# A three-helix binder for a CXXX repeat peptide modification system protein

The target is a CXXX repeat peptide modification system protein from Clostridium, possibly one domain of it, and the binder is a small protein of 84 residues.

Target sequence: MSIETKILESERDEVQMLFERLASLNALAATLSDARLEIDEQNWFYNKLINDLTETRKKFGIWWDRSCEKYKLNLEDRHKYAVDFENKTIVIDNE

Starting binder sequence: NIEDLTEEELEELFEEEAKKLYKKFIKKLEKAIEKYKKIIEKSGGSDPAAIQKYNKLKSLKDFLQKNRELVLEIMAEKYRDEAN

A model of the two together, with the target as the first chain:
Amino acid sequence: MSIETKILESERDEVQMLFERLASLNALAATLSDARLEIDEQNWFYNKLINDLTETRKKFGIWWDRSCEKYKLNLEDRHKYAVDFENKTIVIDNE
Amino acid sequence: NIEDLTEEELEELFEEEAKKLYKKFIKKLEKAIEKYKKIIEKSGGSDPAAIQKYNKLKSLKDFLQKNRELVLEIMAEKYRDEAN
Repeated sequence: MSIETKILESERDEVQMLFERLASLNALAATLSDARLEIDEQNWFYNKLINDLTETRKKFGIWWDRSCEKYKLNLEDRHKYAVDFENKTIVIDNE
Repeated sequence: NIEDLTEEELEELFEEEAKKLYKKFIKKLEKAIEKYKKIIEKSGGSDPAAIQKYNKLKSLKDFLQKNRELVLEIMAEKYRDEAN
């Protein structure tokens, strides 16, 4: 890891919540689609789930836009960045 | 008497309704799981489609239970939208 930028605990908490929420919503959407329940509420539940996922992705993107501006990171490189939740740092994620 | 409820009381009502809906999801899911369990037993384990469906339904149940609070939050949005 060649770049480590320290962030605030509150910033770590926010992005960790968004990251974990995205993972859960994606898994739930996939599992719900595969199971194909025969209940009246499935279609509206799936739609609400997708809406929540979309909003969460938007908030995750906004978090990165703000963090790149605040910490003077190159926004065009944000796909290379990751957050080390334990150390509260933005790092370059070596593929 | 919905019109007399405070915002806090409305949120509690929405959460109560979400819990009922969650229980309905789980109950119907358990019935579907039992249905496919019996199909598997009747076939002596020789019906791969039934086994796959059984496993998918069990996975969904496990996810709903593991993520209960998230699922309840999403379900409560149904009742908030209907109140508006």

How does the starting design sit? It is a bundle of three helices, and all three are predicted to touch the target. On helix 1, F25 lies against the target's L37, I39, E41 and F45, while K24 pairs its charge with E41. On helix 2, L60 and F63 cover T31 and its neighbors, and the side chain of K53 hydrogen-bonds to the backbone of A35. N67, in the loop between helices 2 and 3, hydrogen-bonds to S24. On helix 3, I74 and M75 cover F45, E73 pairs with R21, and D81 pairs with K48. Structures and outcomes alike are computed, not measured: the effect of each change is inferred from how favorably a structure prediction model rates the interface. Whether any of these designs really binds is unknown.

1. What happens if a small residue on helix 1 becomes a longer polar one, A32Q, while a leucine on helix 2 is trimmed, L64V? Together the changes are expected to help, and this design becomes the running best. A32 has no steady contact with the target; Q32 lies against the target's E38, and its side chain hydrogen-bonds to the backbone there. Residue 64 only grazes L28, before and after. Nearby, the binder's K35 and Y36 also pick up polar contacts with E38. A likely reason is that a polar side chain suits this polar spot, though the two changes are not tested apart.

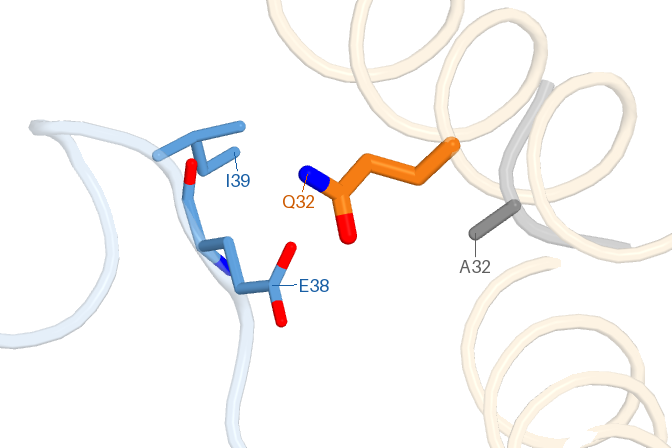
Close-up of A32Q, with the old side chain in gray, the new one in orange and the target's E38 and I39 in blue. These views use one predicted model apiece and draw its polar contacts as dashes; the description keeps to bonds found in a majority of the models.

2. Can helix 2 take a larger aromatic ring at F63W while helix 3 gives up a charge at E73A? This pair is expected to hurt badly, so the running best stays. In the running best, F63 lies against the target's A27 and L28, and E73 forms a salt bridge with R21. With both changed, the model no longer settles on a dependable placement, so no new contacts can be read. Alanine cannot pair with R21's positive charge, which may be part of the trouble, but tryptophan's extra bulk may matter too.

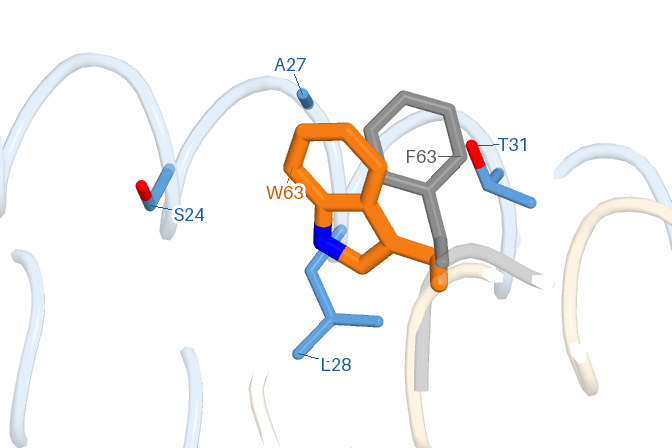
Close-up of F63W, with the target's S24, A27, L28 and T31.

3. Consider two more positions on helix 2: what if a long charged residue shrinks, K56A, and a nearby serine becomes asparagine, S59N? The combination is expected to help, and it replaces the running best. K56 lies along the target's D34; A56 still touches D34 and adds A35. Residue 59 brushes T31 either way. The neighboring K53 gains a salt bridge with the target's E38, while F25, L70 and I74 each lose a contact. Perhaps the smaller alanine sits more easily beside A35, but S59N arrives with it and the credit cannot be divided.

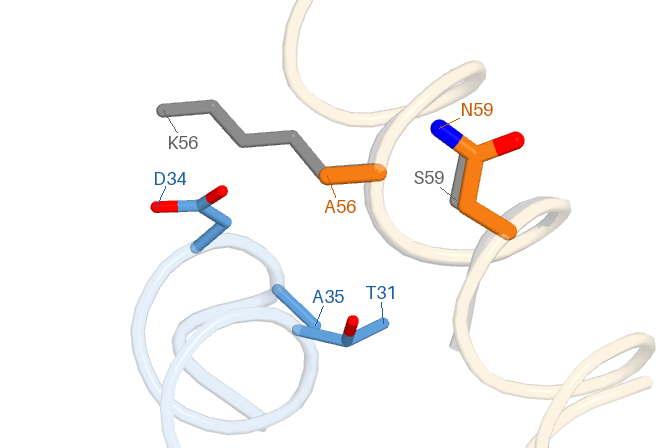
Close-up of K56A and S59N, with the target's T31, D34 and A35.

4. Would more aromatic surface serve the interface, with L57F on helix 2 and V71Y on helix 3? Here the pair is expected to hurt a great deal, and the running best is kept. L57 makes only light contact with the target's A35 and L37, while V71 rests on F45. Once both side chains grow, the predicted complex has no reliable arrangement to inspect. Both changes add size, so crowding is a reasonable suspicion, though nothing here shows which position is the less tolerant.

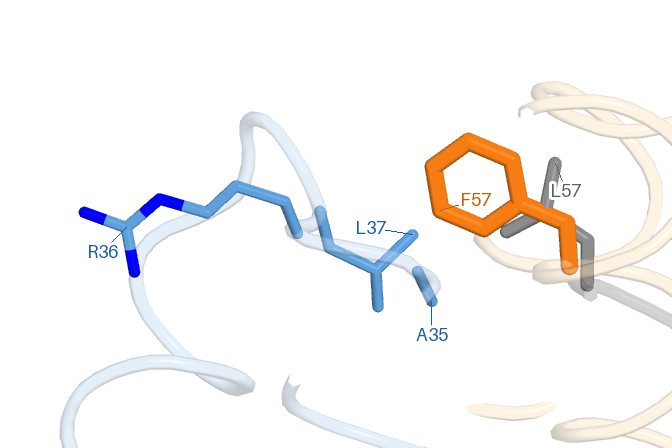
Close-up of L57F, with the target's A35, R36 and L37.

5. How much depends on the exact shape of the greasy side chains? Take F25A on helix 1 with L60I on helix 2. This design is expected to fare far worse than the running best, which therefore carries on. F25 covers the target's L37, I39 and E41; L60 covers T31, L32, A35 and L37. After the changes, no trustworthy pose remains. Alanine is much smaller than phenylalanine and leaves less surface to bury, which probably counts against it. Isoleucine is the same size as leucine with a different branch, and its own share is unknown.

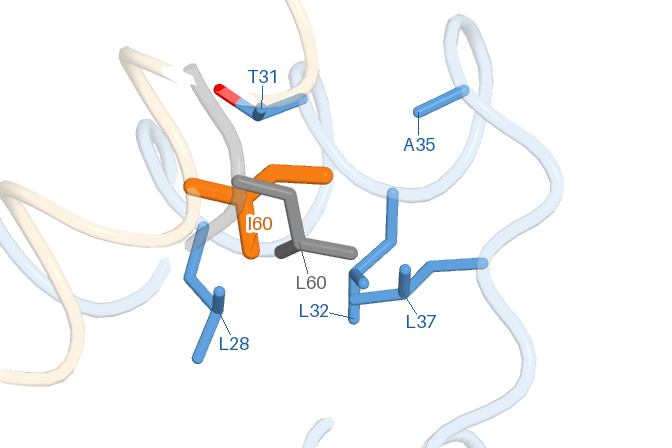
Close-up of L60I, with the target's L28, T31, L32, A35 and L37.

6. Now the loop and helix 3 change together: what do N67H and K78I do? They are expected to hurt, plainly though not drastically, and the running best does not move. H67 grazes the target's S24 just as N67 does. K78 lies on W44, and I78 keeps that contact and adds K48. On contacts alone, then, nothing looks lost, and the listed interactions do not explain the result. Nor can the blame be assigned to one change or the other.

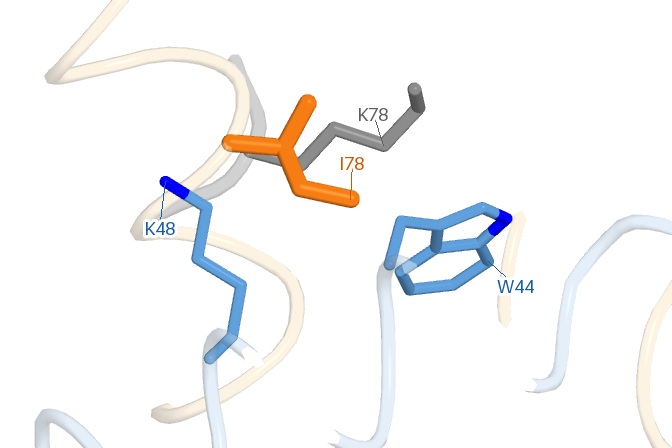
Close-up of K78I, with the target's W44 and K48.

7. What if bulk is added at two other places, V64W on helix 2 and I74Y on helix 3? The prediction turns sharply against this design, which is expected to hurt by a wide margin; the running best remains. V64 scarcely reaches the target's L28, but I74 lies among F45, K48 and L49. With both larger rings in place, the model offers no firm position for the binder. Size is again a plausible cause, since both side chains grow considerably, but the two effects are tangled.

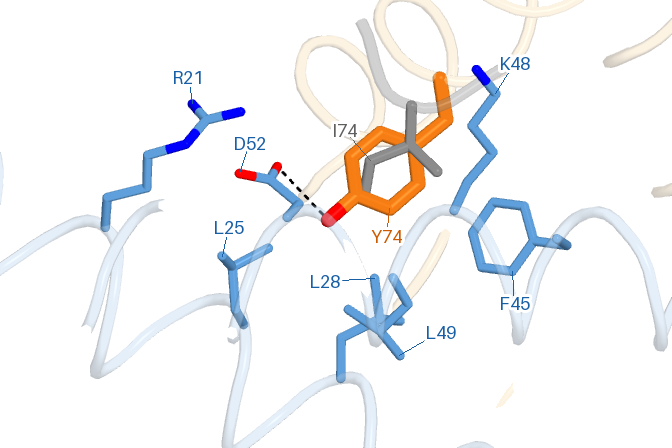
Close-up of I74Y, with the target's R21, L25, L28, F45, K48, L49 and D52.

8. Does the loop residue need to be polar? N67L tests it alone. The change is expected to hurt severely, and the running best stays in place. N67 touches the target's S24 only lightly in the running best, yet with leucine there the confident placement disappears. Leucine's side chain cannot hydrogen-bond as asparagine's can, so the loss of polarity beside a serine is a fair guess at the reason. With only one change made, the outcome belongs to this position.

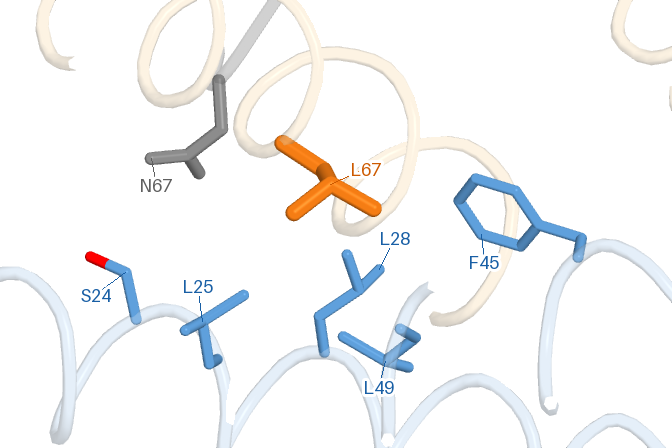
Close-up of N67L, with the variant laid onto the earlier design's pose and the target's S24, L25, L28, F45 and L49 shown.

9. Near the end of helix 3, can a greasy contact stand in for a charged one? The change is D81L, by itself. It is expected to hurt, and the running best is retained. D81 forms a salt bridge with the target's K48. L81 still lies against K48, so the two residues remain in touch, but the opposite charge is gone. That lost pairing is the likeliest explanation: a lysine is better answered by an acid than by a leucine.

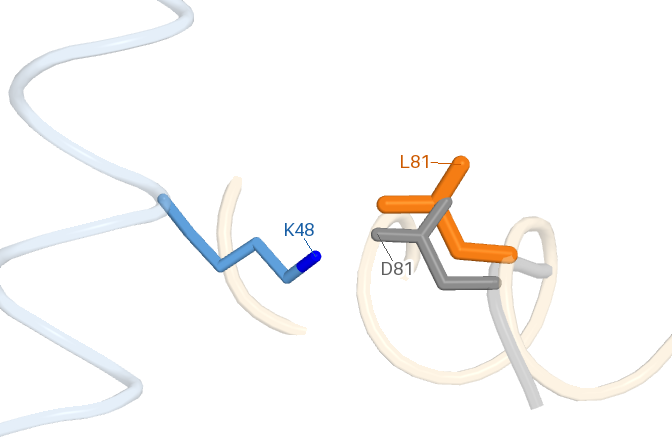
Close-up of D81L, with the target's K48.

10. Suppose size is moved from one helix to another, with L60A on helix 2 and L70F on helix 3. The exchange is expected to hurt, and the running best holds. A60 keeps only faint contact with the target's T31, L32 and A35, and loses L37. F70 keeps S24 and L25 and gains L28. On helix 1, K28 loses its salt bridge with E41, while F25 trades E41 for L32 and F45. The shrunken contact at residue 60 probably costs something, but the pair cannot be separated.

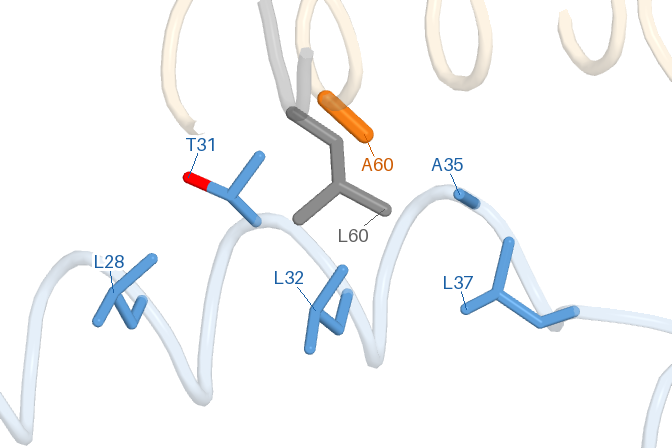
Close-up of L60A, with the target's L28, T31, L32, A35 and L37.

11. What does placing charge in the interface do, with A56D on helix 2 and L70K on helix 3? Together these are expected to hurt very much, leaving the running best unchanged. A56 sits against the target's D34 and A35, and L70 against S24 and L25. The changed design has no dependable pose. An aspartate at position 56 would bring negative charge toward the negative D34, a likely source of repulsion. Lysine at position 70 may contribute as well, and its part is not isolated.

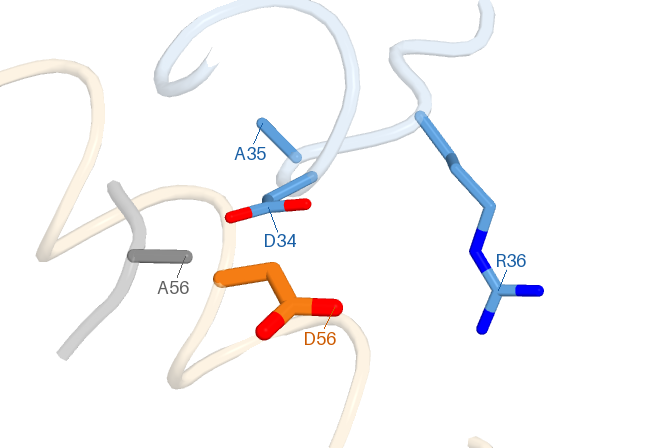
Close-up of A56D, with the target's D34, A35 and R36.

12. Back on helix 1, could the central aromatic be replaced by an acid, F25E? Alone, this change is expected to hurt strongly, and the running best continues. F25 covers the target's L37, I39 and E41; E25 holds no steady contact with the target at all. The neighboring K28 also loses its contacts with I39 and E41. A negative side chain is poorly matched to greasy L37 and I39, and to an acid such as E41, which plausibly accounts for the loss.

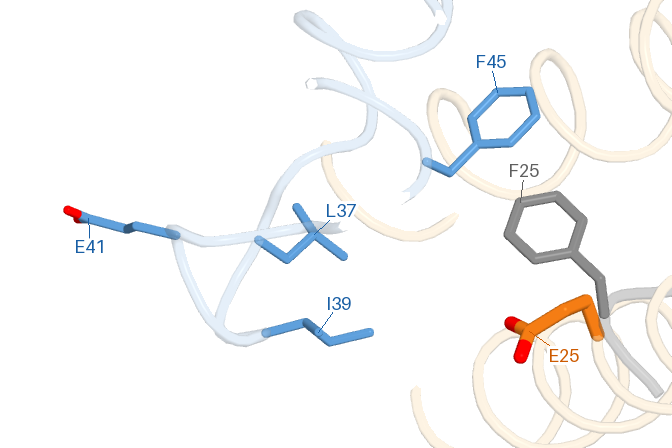
Close-up of F25E, with the target's L37, I39, E41 and F45.

13. Can a residue that never steadily touches the target matter? Try L72I on helix 3. It is expected to help, and this design is the new running best. Neither L72 nor I72 has a steady contact with the target, and no other contact is seen to change. The interface therefore gives no explanation. The effect might come from within the binder itself, but that is only a possibility.

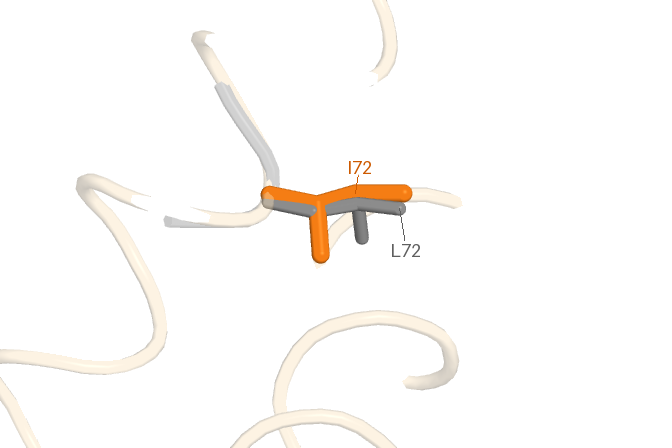
Close-up of L72I, with no target residue near enough to be drawn.

14. What if a positive charge on helix 2 is reversed, K53E? The change is expected to hurt, so the running best is unaltered. K53's side chain hydrogen-bonds to the backbone of the target's A35 and R36, and it forms a salt bridge with E38. E53 still reaches A35 and R36 and hydrogen-bonds to R36's backbone, but the salt bridge is gone. Q32 gains contacts nearby, while L29 and L60 each lose one. Swapping lysine for an acid near E38 replaces attraction with likely repulsion, a sensible reason for the decline.

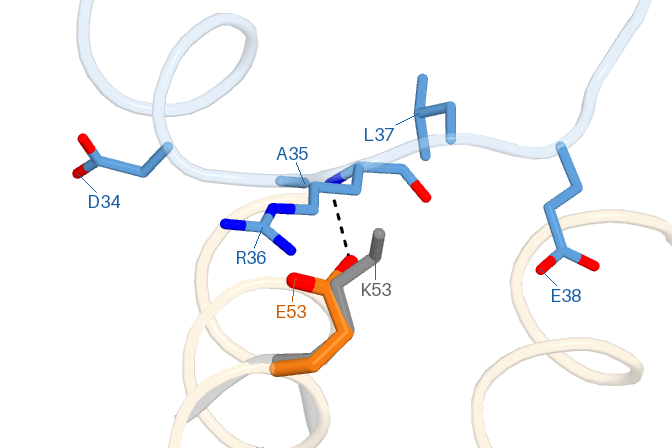
Close-up of K53E, with the target's D34, A35, R36, L37 and E38.

15. If position 25 wants an aromatic ring, will a larger one do? The change is F25W. It is expected to hurt heavily, and the running best persists. W25 keeps the target's L37 and I39, loses E41, and adds L32 and F45; elsewhere, E77 reaches K48. So the contacts are not fewer, and they do not account for the result by themselves. Tryptophan is larger than phenylalanine, and one may suspect that the extra size fits poorly here.

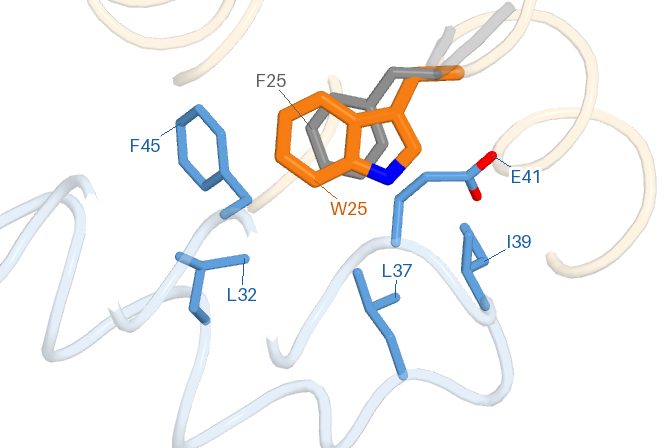
Close-up of F25W, with the target's L32, L37, I39, E41 and F45.

16. Must residue 63 on helix 2 be a large aromatic? F63T asks this directly. The change is expected to help, and the design becomes the running best. T63 still lies against the target's A27 and L28, as F63 does. Around it, F25 regains F45, N67 regains its hydrogen bond to S24, and L70 reaches L28, while I74 loses L49. The smaller side chain may simply leave its neighbors more room, and it evidently keeps the local contacts.

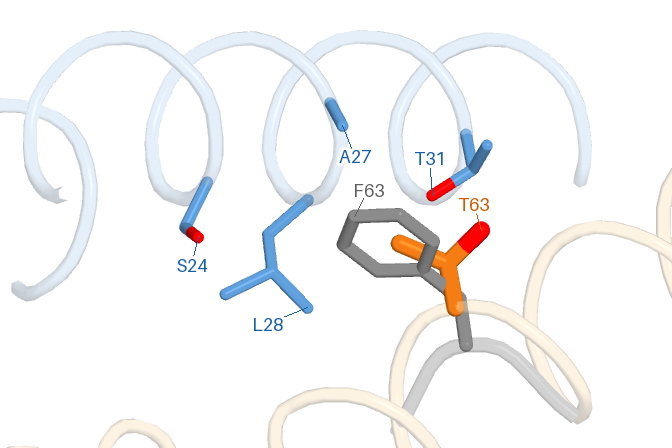
Close-up of F63T, with the target's S24, A27, L28 and T31.

17. And what of two helix 2 positions facing away from the target, P48I and Q65E? The pair is expected to make next to no difference, and the running best is not replaced. Neither position has a steady contact with the target before or after. Elsewhere, L70 gains S24 and Y36 loses its hydrogen bond to E38. Because both residues lie off the interface, a near-neutral result is unsurprising, although two small opposing effects could also be hidden in it.

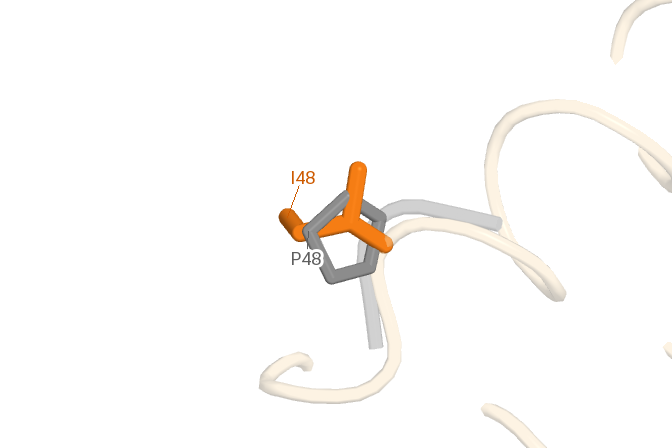
Close-up of P48I, with no target residue near enough to be drawn.

The overall best is the design reached with F63T. It carries A32Q, L64V, K56A, S59N, L72I and F63T, and is predicted to be far better than the start.

Final binder sequence: NIEDLTEEELEELFEEEAKKLYKKFIKKLEKQIEKYKKIIEKSGGSDPAAIQKYNALKNLKDTVQKNRELVIEIMAEKYRDEAN

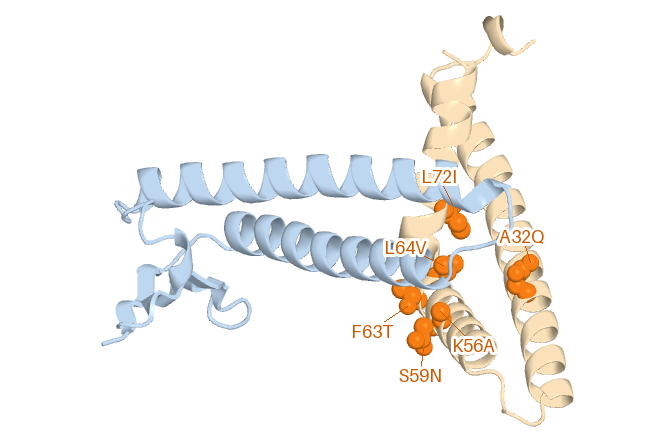
The whole final complex, with the target in pale blue, the binder in pale orange, and the side chains that differ from the start as orange spheres.

What, then, does this target want from a binder? At position 25, facing the target's L37, I39, E41 and F45, the predictions favor phenylalanine: glutamate and tryptophan each hurt badly alone, and alanine did so alongside L60I. At position 60, over T31, L32, A35 and L37, they lean toward leucine, though isoleucine and alanine were each tried only with a second change.

Charge should answer charge. The predictions favor lysine at 53, near E38 and the exposed backbone of A35 and R36, and aspartate at 81, opposite K48. Glutamate at 73, paired with R21, looks worth keeping, but its removal was never tested alone. At 67, beside S24, asparagine is favored clearly over leucine and, less certainly, over histidine.

Small side chains suit parts of helix 2. Threonine at 63 is favored over phenylalanine against A27 and L28, and alanine at 56 appears to suit D34 and A35, although it came with S59N. An acid at 56 is best avoided, with the caution that it was tried only beside L70K. Larger aromatics at 57, 64, 71 and 74 are poor bets too, since both pairs that added them fared very badly.

Two cautions remain. The hydrogen bond that Q32 makes when it first appears is not among the final design's predicted contacts, so its lasting role is unclear. And L72I helps without touching the target, a reminder that contacts alone do not explain every prediction.